Biochemist: How does a binder grip a surface that mixes greasy and aromatic side chains with exposed charges, many of them positive? That is the problem posed by this bacterial 2Fe-2S ferredoxin.

Target: MVGARRMTGRGAAAGALRRAGRMSQYERHVFVCDGKRCGRDGSEDVRDALKECVSRAGLKKRVRINRAGCLGQCGHGPMVVVYPEGVWYAGVDAAGGRRIGEEHLIGGRVVSALRYVAPPGDNKR

Starting 84-residue minibinder: SVEEVEEEIEKMVKKNMLNFNPDNKPEIMFQSLSEAFDIMKENGYDVDDDDDDDDESDEILGRLVRLFKMYVHLVEEDDLDELV

The predicted pose of the binder on its target:
Amino acid sequence: MVGARRMTGRGAAAGALRRAGRMSQYERHVFVCDGKRCGRDGSEDVRDALKECVSRAGLKKRVRINRAGCLGQCGHGPMVVVYPEGVWYAGVDAAGGRRIGEEHLIGGRVVSALRYVAPPGDNKR
Amino acid sequence: SVEEVEEEIEKMVKKNMLNFNPDNKPEIMFQSLSEAFDIMKENGYDVDDDDDDDDESDEILGRLVRLFKMYVHLVEEDDLDELV
Repeated sequence: MVGARRMTGRGAAAGALRRAGRMSQYERHVFVCDGKRCGRDGSEDVRDALKECVSRAGLKKRVRINRAGCLGQCGHGPMVVVYPEGVWYAGVDAAGGRRIGEEHLIGGRVVSALRYVAPPGDNKR
Repeated sequence: SVEEVEEEIEKMVKKNMLNFNPDNKPEIMFQSLSEAFDIMKENGYDVDDDDDDDDESDEILGRLVRLFKMYVHLVEEDDLDELV
């Protein structure tokens, strides 16, 4: 029955702090498709290459490599997407994963040769 | 359920993207990712280990990425009103 009058002051500022603090250790998120088609095309090897690169560069606390299910782009895989930039890569094999790790994740440069312009919606082949 | 988590995430992303402009794109994307992982964790999905092999978490993240692609496309074409 005690009122909450003494505990006011937790408005939008508290919400903003909550958001900023939960994932603040990561500055970049990388998603590697692991849908059925991408898995057959070797997406696990791509993920491993990216994780090895991030680990060797000391970036494990700043760059998170994530699995994601189907990205709706079957036939263009393996796919890699990098946020917050929103850059999509297609046809990525293990060597491509190492290039993305070295050039984009470490060097800050998009790997133009692998870049894919994803259309709105699905784009399957 | 996965569907309930996906719906909650979609509502959050729609809300964040309504505040989007070209100057805050990286911040909006980072904020939306952080909130999506919080929603998944609060609903019992294991998002603390990046070696997770949970098929439901993978499905949710795949849909999140496809949702981001859709919103970035609509914002760049100034069509956000069609999603409200």

Structural biologist: Every structure and binding outcome here is computed rather than measured. The binder's second and third helices lie against the target's strands around F31 and Y83, and the acidic loop between those helices faces target R47 and K51.

Biochemist: Assuming the binder's L33F+V65F variant were built, would it beat the starting design?

Structural biologist: Probably not; it is predicted to fall far short. Binder L33, in helix 2, and V65, in helix 3, both nestle against target F31 and Y83. With both enlarged, no reliable binding arrangement emerges. Crowding is plausible, but neither swap can be singled out.

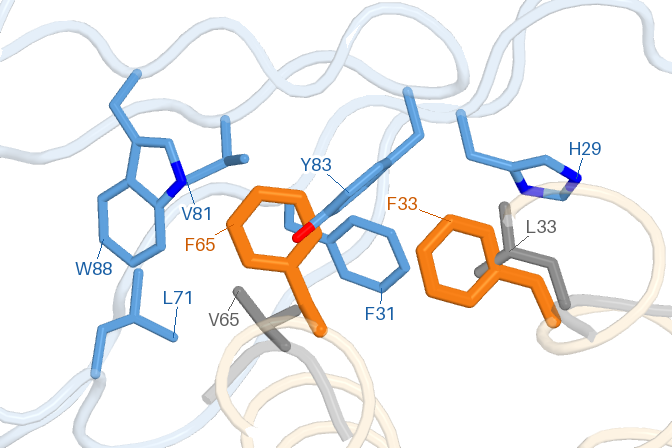
L33F+V65F overlaid on the earlier pose near target F31 and Y83, with old side chains gray, new ones orange and target residues blue. Here and below, any dashes link polar atoms that lie close in one sampled model; a bond that most other predictions lack is treated as absent in the text.

Biochemist: Does D58K reduce affinity for the target?

Structural biologist: No, it raises the predicted affinity. In helix 3, the aspartate sits near target D34, negative beside negative. Lysine forms a salt bridge there and keeps the backbone hydrogen bond to target G69. Relieving that repulsion probably helps, even with target R67 close by. D58K is carried forward.

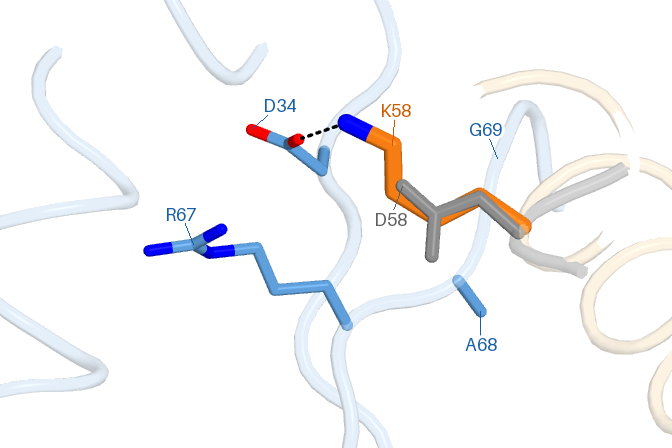
D58K beside target D34, R67 and G69.

Biochemist: In the model, does K58F+V65M tighten or loosen the complex?

Structural biologist: It loosens the modelled complex. Phenylalanine keeps contact with target R67 and A68 but gives up D34, while methionine trades target W88 for Y83. Either could be responsible.

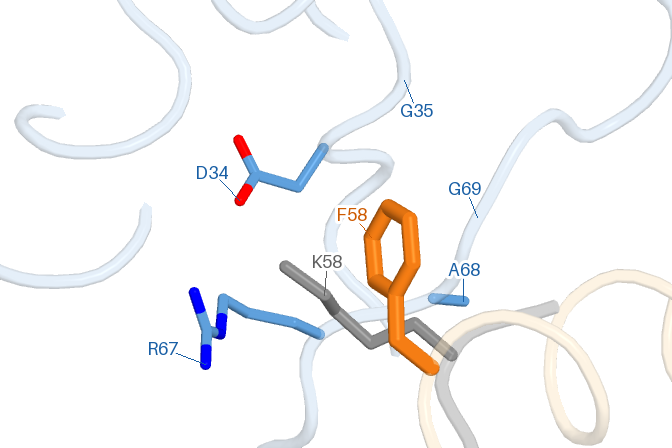
K58F near target D34, R67 and A68.

Biochemist: If G62F were made, would the binder lose grip?

Structural biologist: Yes, its predicted grip loosens greatly. This helix 3 glycine grazes the target from A68 through L71. With phenylalanine, the binder docks differently and the ring finds no lasting partner, suggesting that the original fit leaves no room for it.

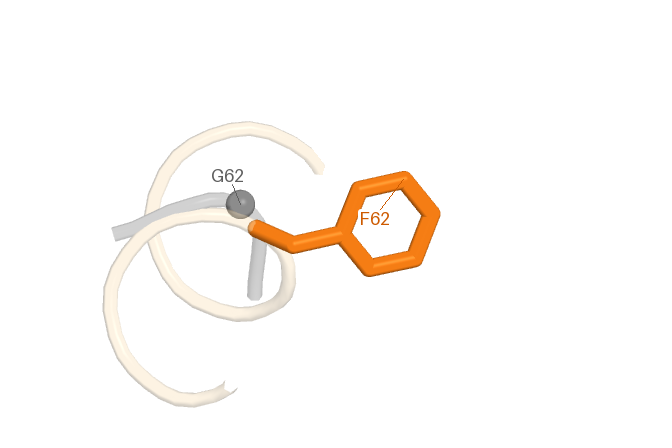
G62F with the old binder overlaid on the new pose, and no target residue close enough to draw.

Biochemist: Would F37Q beat the best design so far?

Structural biologist: Probably not; it should bind less well. The helix 2 ring rests against target F31, R64 and N66, whereas glutamine only brushes H29 and R64. The broad, flat contact seems to matter.

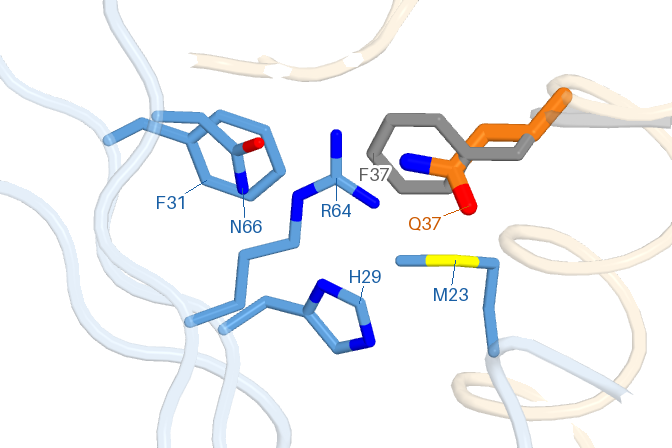
F37Q among target H29, F31, R64 and N66.

Biochemist: Does S32I reduce affinity?

Structural biologist: Yes, predicted affinity falls. Neither side chain at this helix 2 position stays in touch with the target, and binder D51 even gains a salt bridge to target K51. The contacts don't explain the loss.

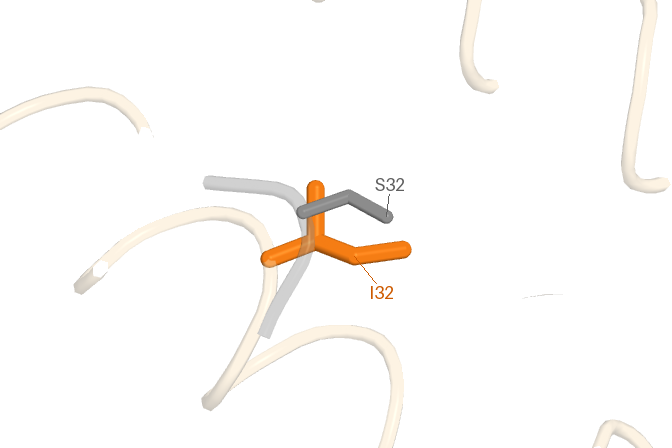
S32I, with no target residue close enough to draw.

Biochemist: Does L61I+K69G, both in helix 3, tighten or loosen the complex?

Structural biologist: The modelled complex loosens. Isoleucine retains target F31 and A68 but loses N66. Glycine surrenders lysine's close contact with target W88 and A118 and its hydrogen bonds to the backbone of P119 and G121. Glycine can also destabilize a helix, but this trial cannot apportion blame.

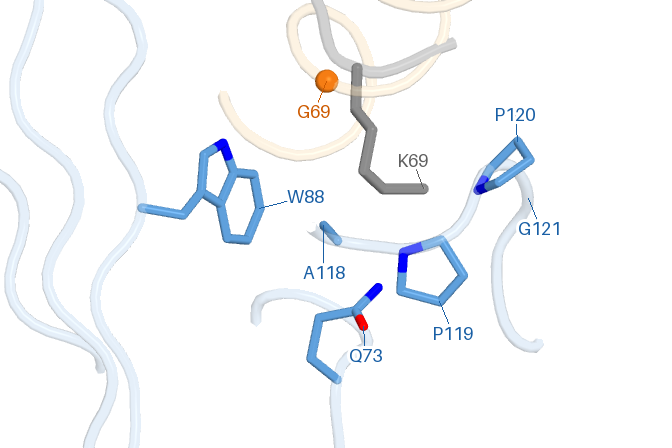
K69G near target W88, A118, P119 and G121.

Biochemist: Would the binder lose grip with D53Y?

Structural biologist: No, its predicted grip stays about the same. The loop aspartate only skims the target, while tyrosine lies against R67 and hydrogen-bonds to R64 and N66. However, binder F37 loses target R64 and binder L61 loses N66, perhaps cancelling the gain.

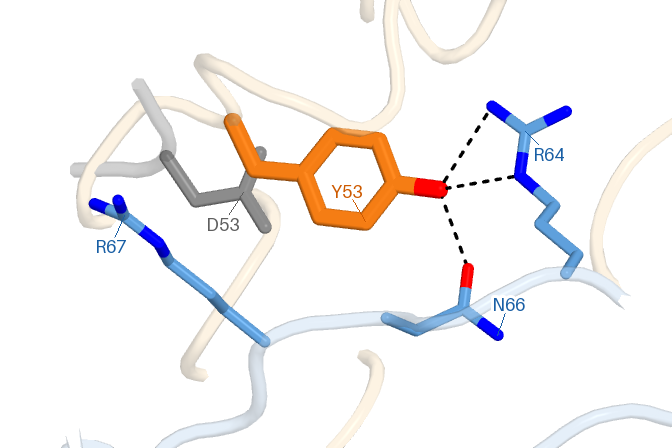
D53Y beside target R64, N66 and R67.

Biochemist: Assuming F30L were built, would it beat the best design so far?

Structural biologist: Most likely yes, by the prediction. In helix 2, leucine keeps target E27 and P84 but releases H29, and binder D50 gains a backbone hydrogen bond with target R47. The smaller side chain may let the binder settle more comfortably. F30L joins D58K.

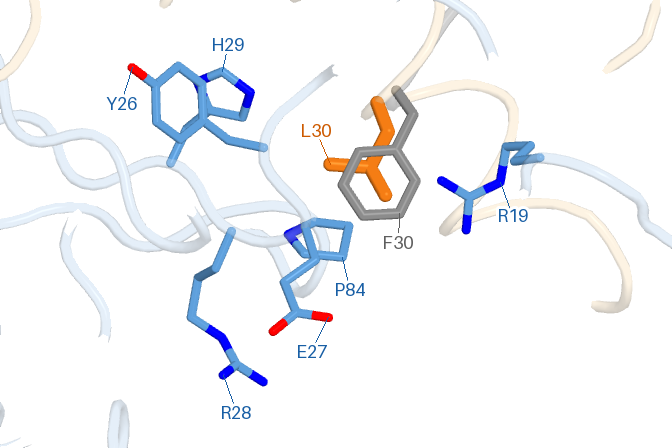
F30L near target E27, H29 and P84.

Biochemist: Does K58I reduce affinity?

Structural biologist: No, predicted affinity is essentially unchanged. Isoleucine loses the salt bridge to target D34 but keeps R67, A68 and the G69 backbone bond. That suggests the earlier gain came mainly from removing aspartate.

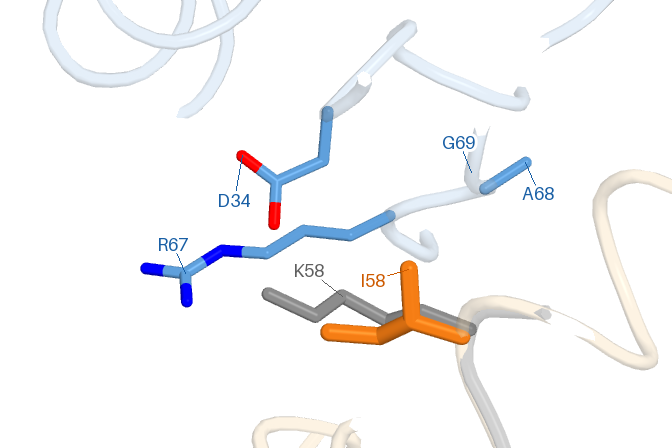
K58I beside target D34, R67, A68 and G69.

Biochemist: In the model, does F37Y tighten or loosen the complex?

Structural biologist: Neither; the modelled complex holds about as well. Tyrosine preserves the ring's contacts with target H29, F31 and R64 and hydrogen-bonds to N66. A new hydrogen bond need not pay, since its partners must give up water.

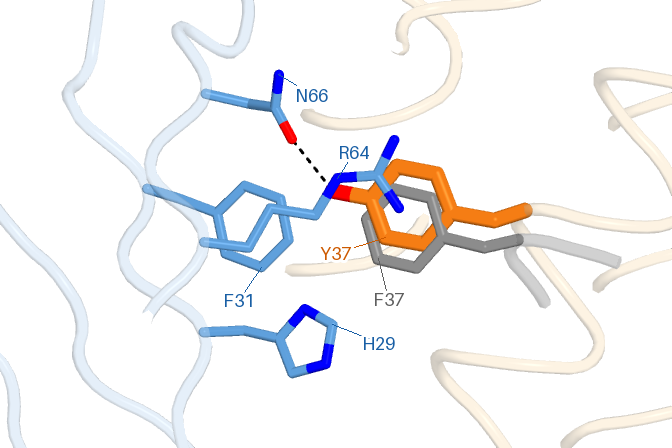
F37Y among target H29, F31, R64 and N66.

Biochemist: If K58S+K69R were made, would it lose grip?

Structural biologist: No, the expected grip is about equal. Serine replaces the salt bridge to target D34 with a hydrogen bond. Arginine still lies along target W88, with its hydrogen bonding shifted to the A118 backbone. Both seem workable substitutes, at least together.

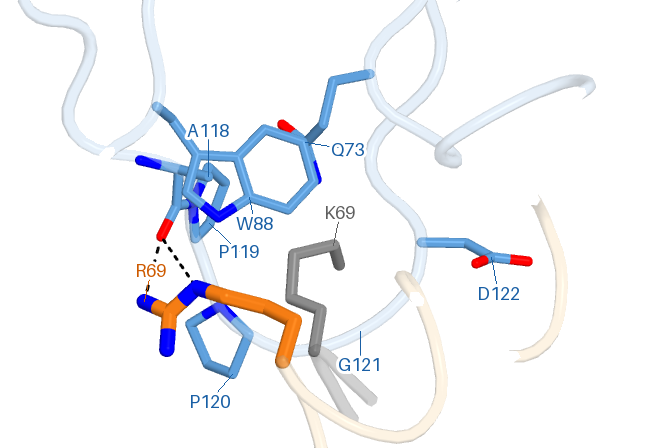
K69R near target W88, A118, P119 and P120.

Biochemist: Would D48L+K69D beat the best design so far?

Structural biologist: Probably not; they are predicted to be even. Leucine in the loop picks up target M23, Y26 and R64. Aspartate keeps W88 but loses lysine's hydrogen bonds to the target backbone. A gain may offset a loss, or neither swap may matter much.

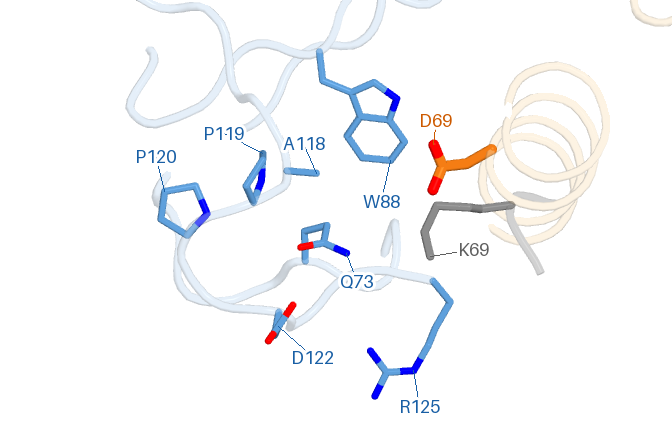
K69D near target W88, A118 and P119.

Biochemist: Does F37V reduce affinity?

Structural biologist: Yes, the prediction is weaker binding. Valine loses target H29, F31 and N66 and hardly reaches R64. Being hydrophobic is apparently not enough here.

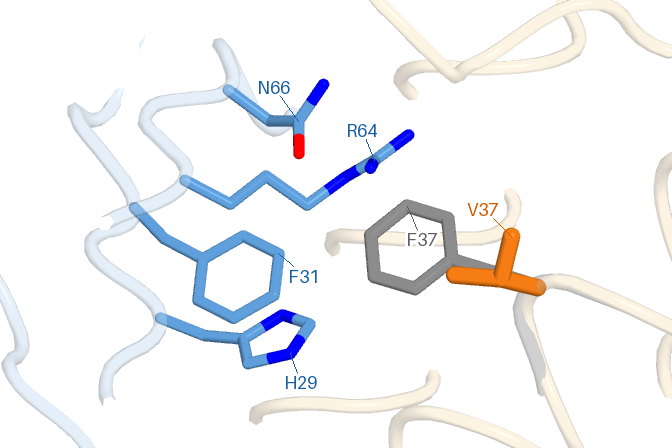
F37V near target H29, F31, R64 and N66.

Biochemist: Does E27D+V47N tighten or loosen the complex?

Structural biologist: It greatly loosens the modelled complex. In helix 2, aspartate hydrogen-bonds to target Y83, where glutamate had no regular partner. In the loop, asparagine keeps valine's backbone bond with target R64. But the binder shifts, its K58 losing close contact with target D34 and its R66 losing the bond to target C70's backbone. The displacement may cost more than new contacts repay; which swap causes it is unclear.

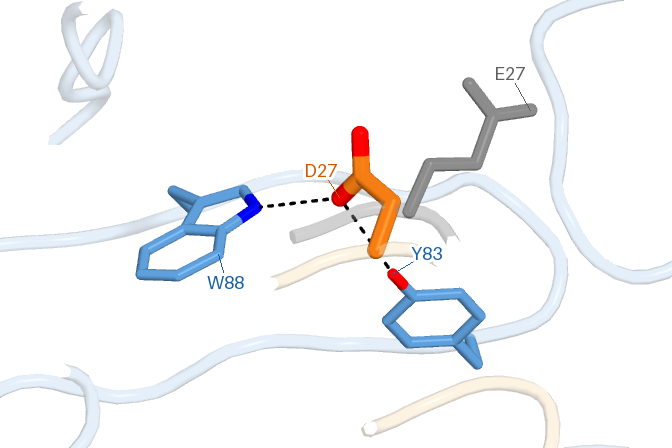
E27D near target Y83 and W88, with the old binder overlaid on the new pose.

Biochemist: Would the binder lose grip with D52A?

Structural biologist: No, its predicted grip holds about level. The loop aspartate only grazes target R67, and alanine makes a backbone hydrogen bond with it, while binder D53 drifts near the like-charged target D34. The original side chain seems to contribute little.

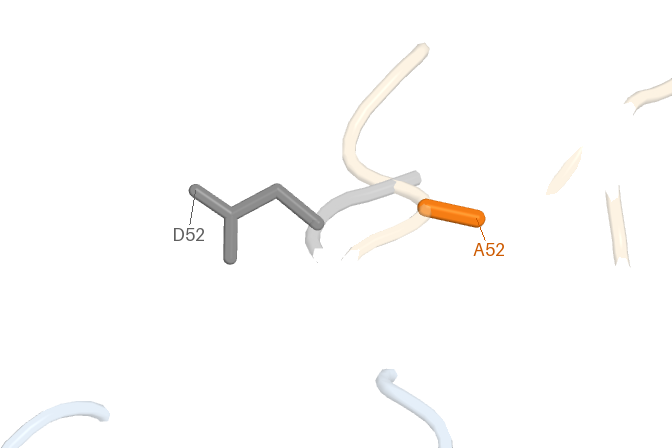
D52A with the old binder overlaid on the new pose, and no target residue close enough to draw.

Biochemist: Would D52E beat the best design so far?

Structural biologist: Probably not; the prediction has them even. Despite its longer reach, glutamate finds no steady partner, not even target R67. Nearby opposite charges do not guarantee a salt bridge.

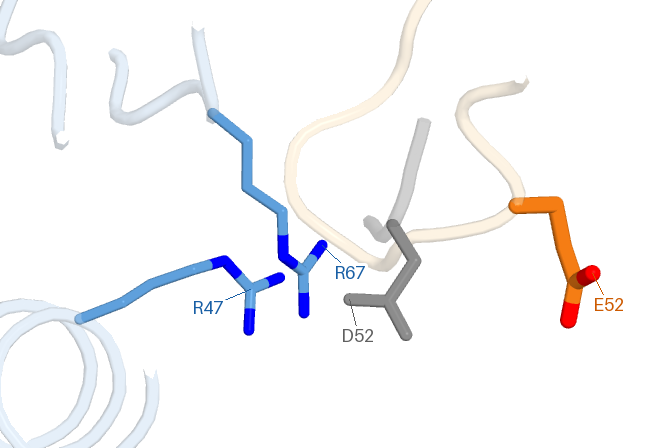
D52E near target R47 and R67.

Biochemist: Does L33I+D50E reduce affinity?

Structural biologist: No, predicted affinity rises. Isoleucine keeps leucine's partners, target H29, F31 and Y83. The loop aspartate touched target K51 and made a backbone bond with R47; glutamate forms salt bridges to K51 and R64 and a backbone bond with R67. Binder D51 also pairs with target K51. Longer reach is a plausible explanation, but the swaps are not tested separately. Both are kept.

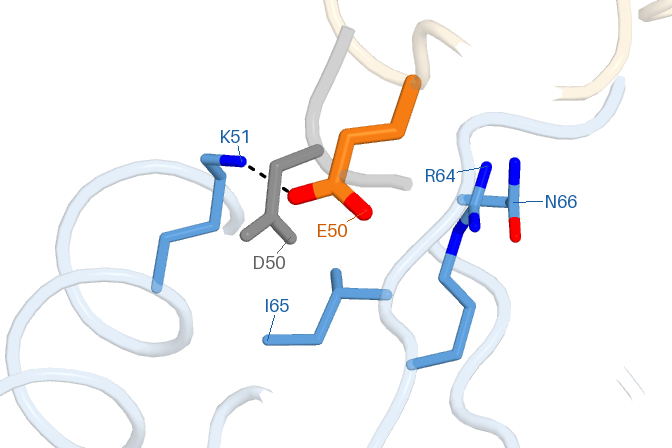
D50E near target K51, R64 and N66, with the old binder overlaid on the new pose.

Biochemist: In the model, does F37L tighten or loosen the complex?

Structural biologist: It loosens the modelled complex. The ring now spans target M23, H29 and N66, while leucine touches only R64. As with glutamine and valine, the missing aromatic face is the likely cause.

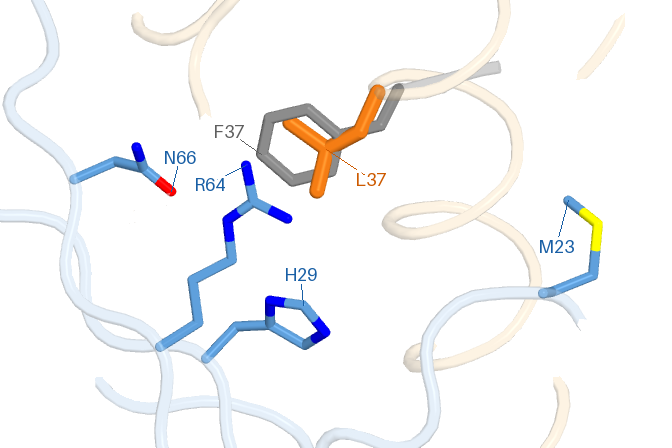
F37L among target M23, H29, R64 and N66.

Biochemist: Which design is best overall?

Structural biologist: The one carrying F30L+L33I+D50E+D58K. It is predicted to bind far better than the start, with a confidently modelled interface.

Final sequence: SVEEVEEEIEKMVKKNMLNFNPDNKPEIMLQSISEAFDIMKENGYDVDDEDDDDDESKEILGRLVRLFKMYVHLVEEDDLDELV

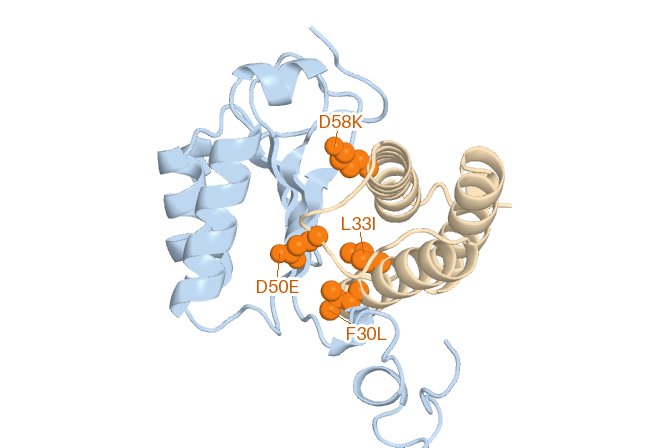
The final complex, with the target pale blue, the binder pale orange and side chains that differ from the start as orange spheres.

Biochemist: So what does this target want from a binder?

Structural biologist: The predictions favor moderately sized aliphatic side chains at binder positions 33, 61 and 65 around target F31, leucine over phenylalanine at 30, and an aromatic ring at 37. They favor keeping glycine at 62, where helix 3 passes close to the target. At 58, facing target D34, lysine or isoleucine serves, as does serine alongside K69R. Lysine at 69 links to target W88 and the nearby backbone, though it appears replaceable in some combinations. In the loop, the best design sets acids at 50, 51 and 53 against target R47, K51, R64 and R67, while 52 is tolerant.

They disfavor aspartate at 58, bulk at 62, phenylalanines at both 33 and 65, and losing the ring at 37. They also warn against counting on added polar contacts when the binder shifts out of its seat.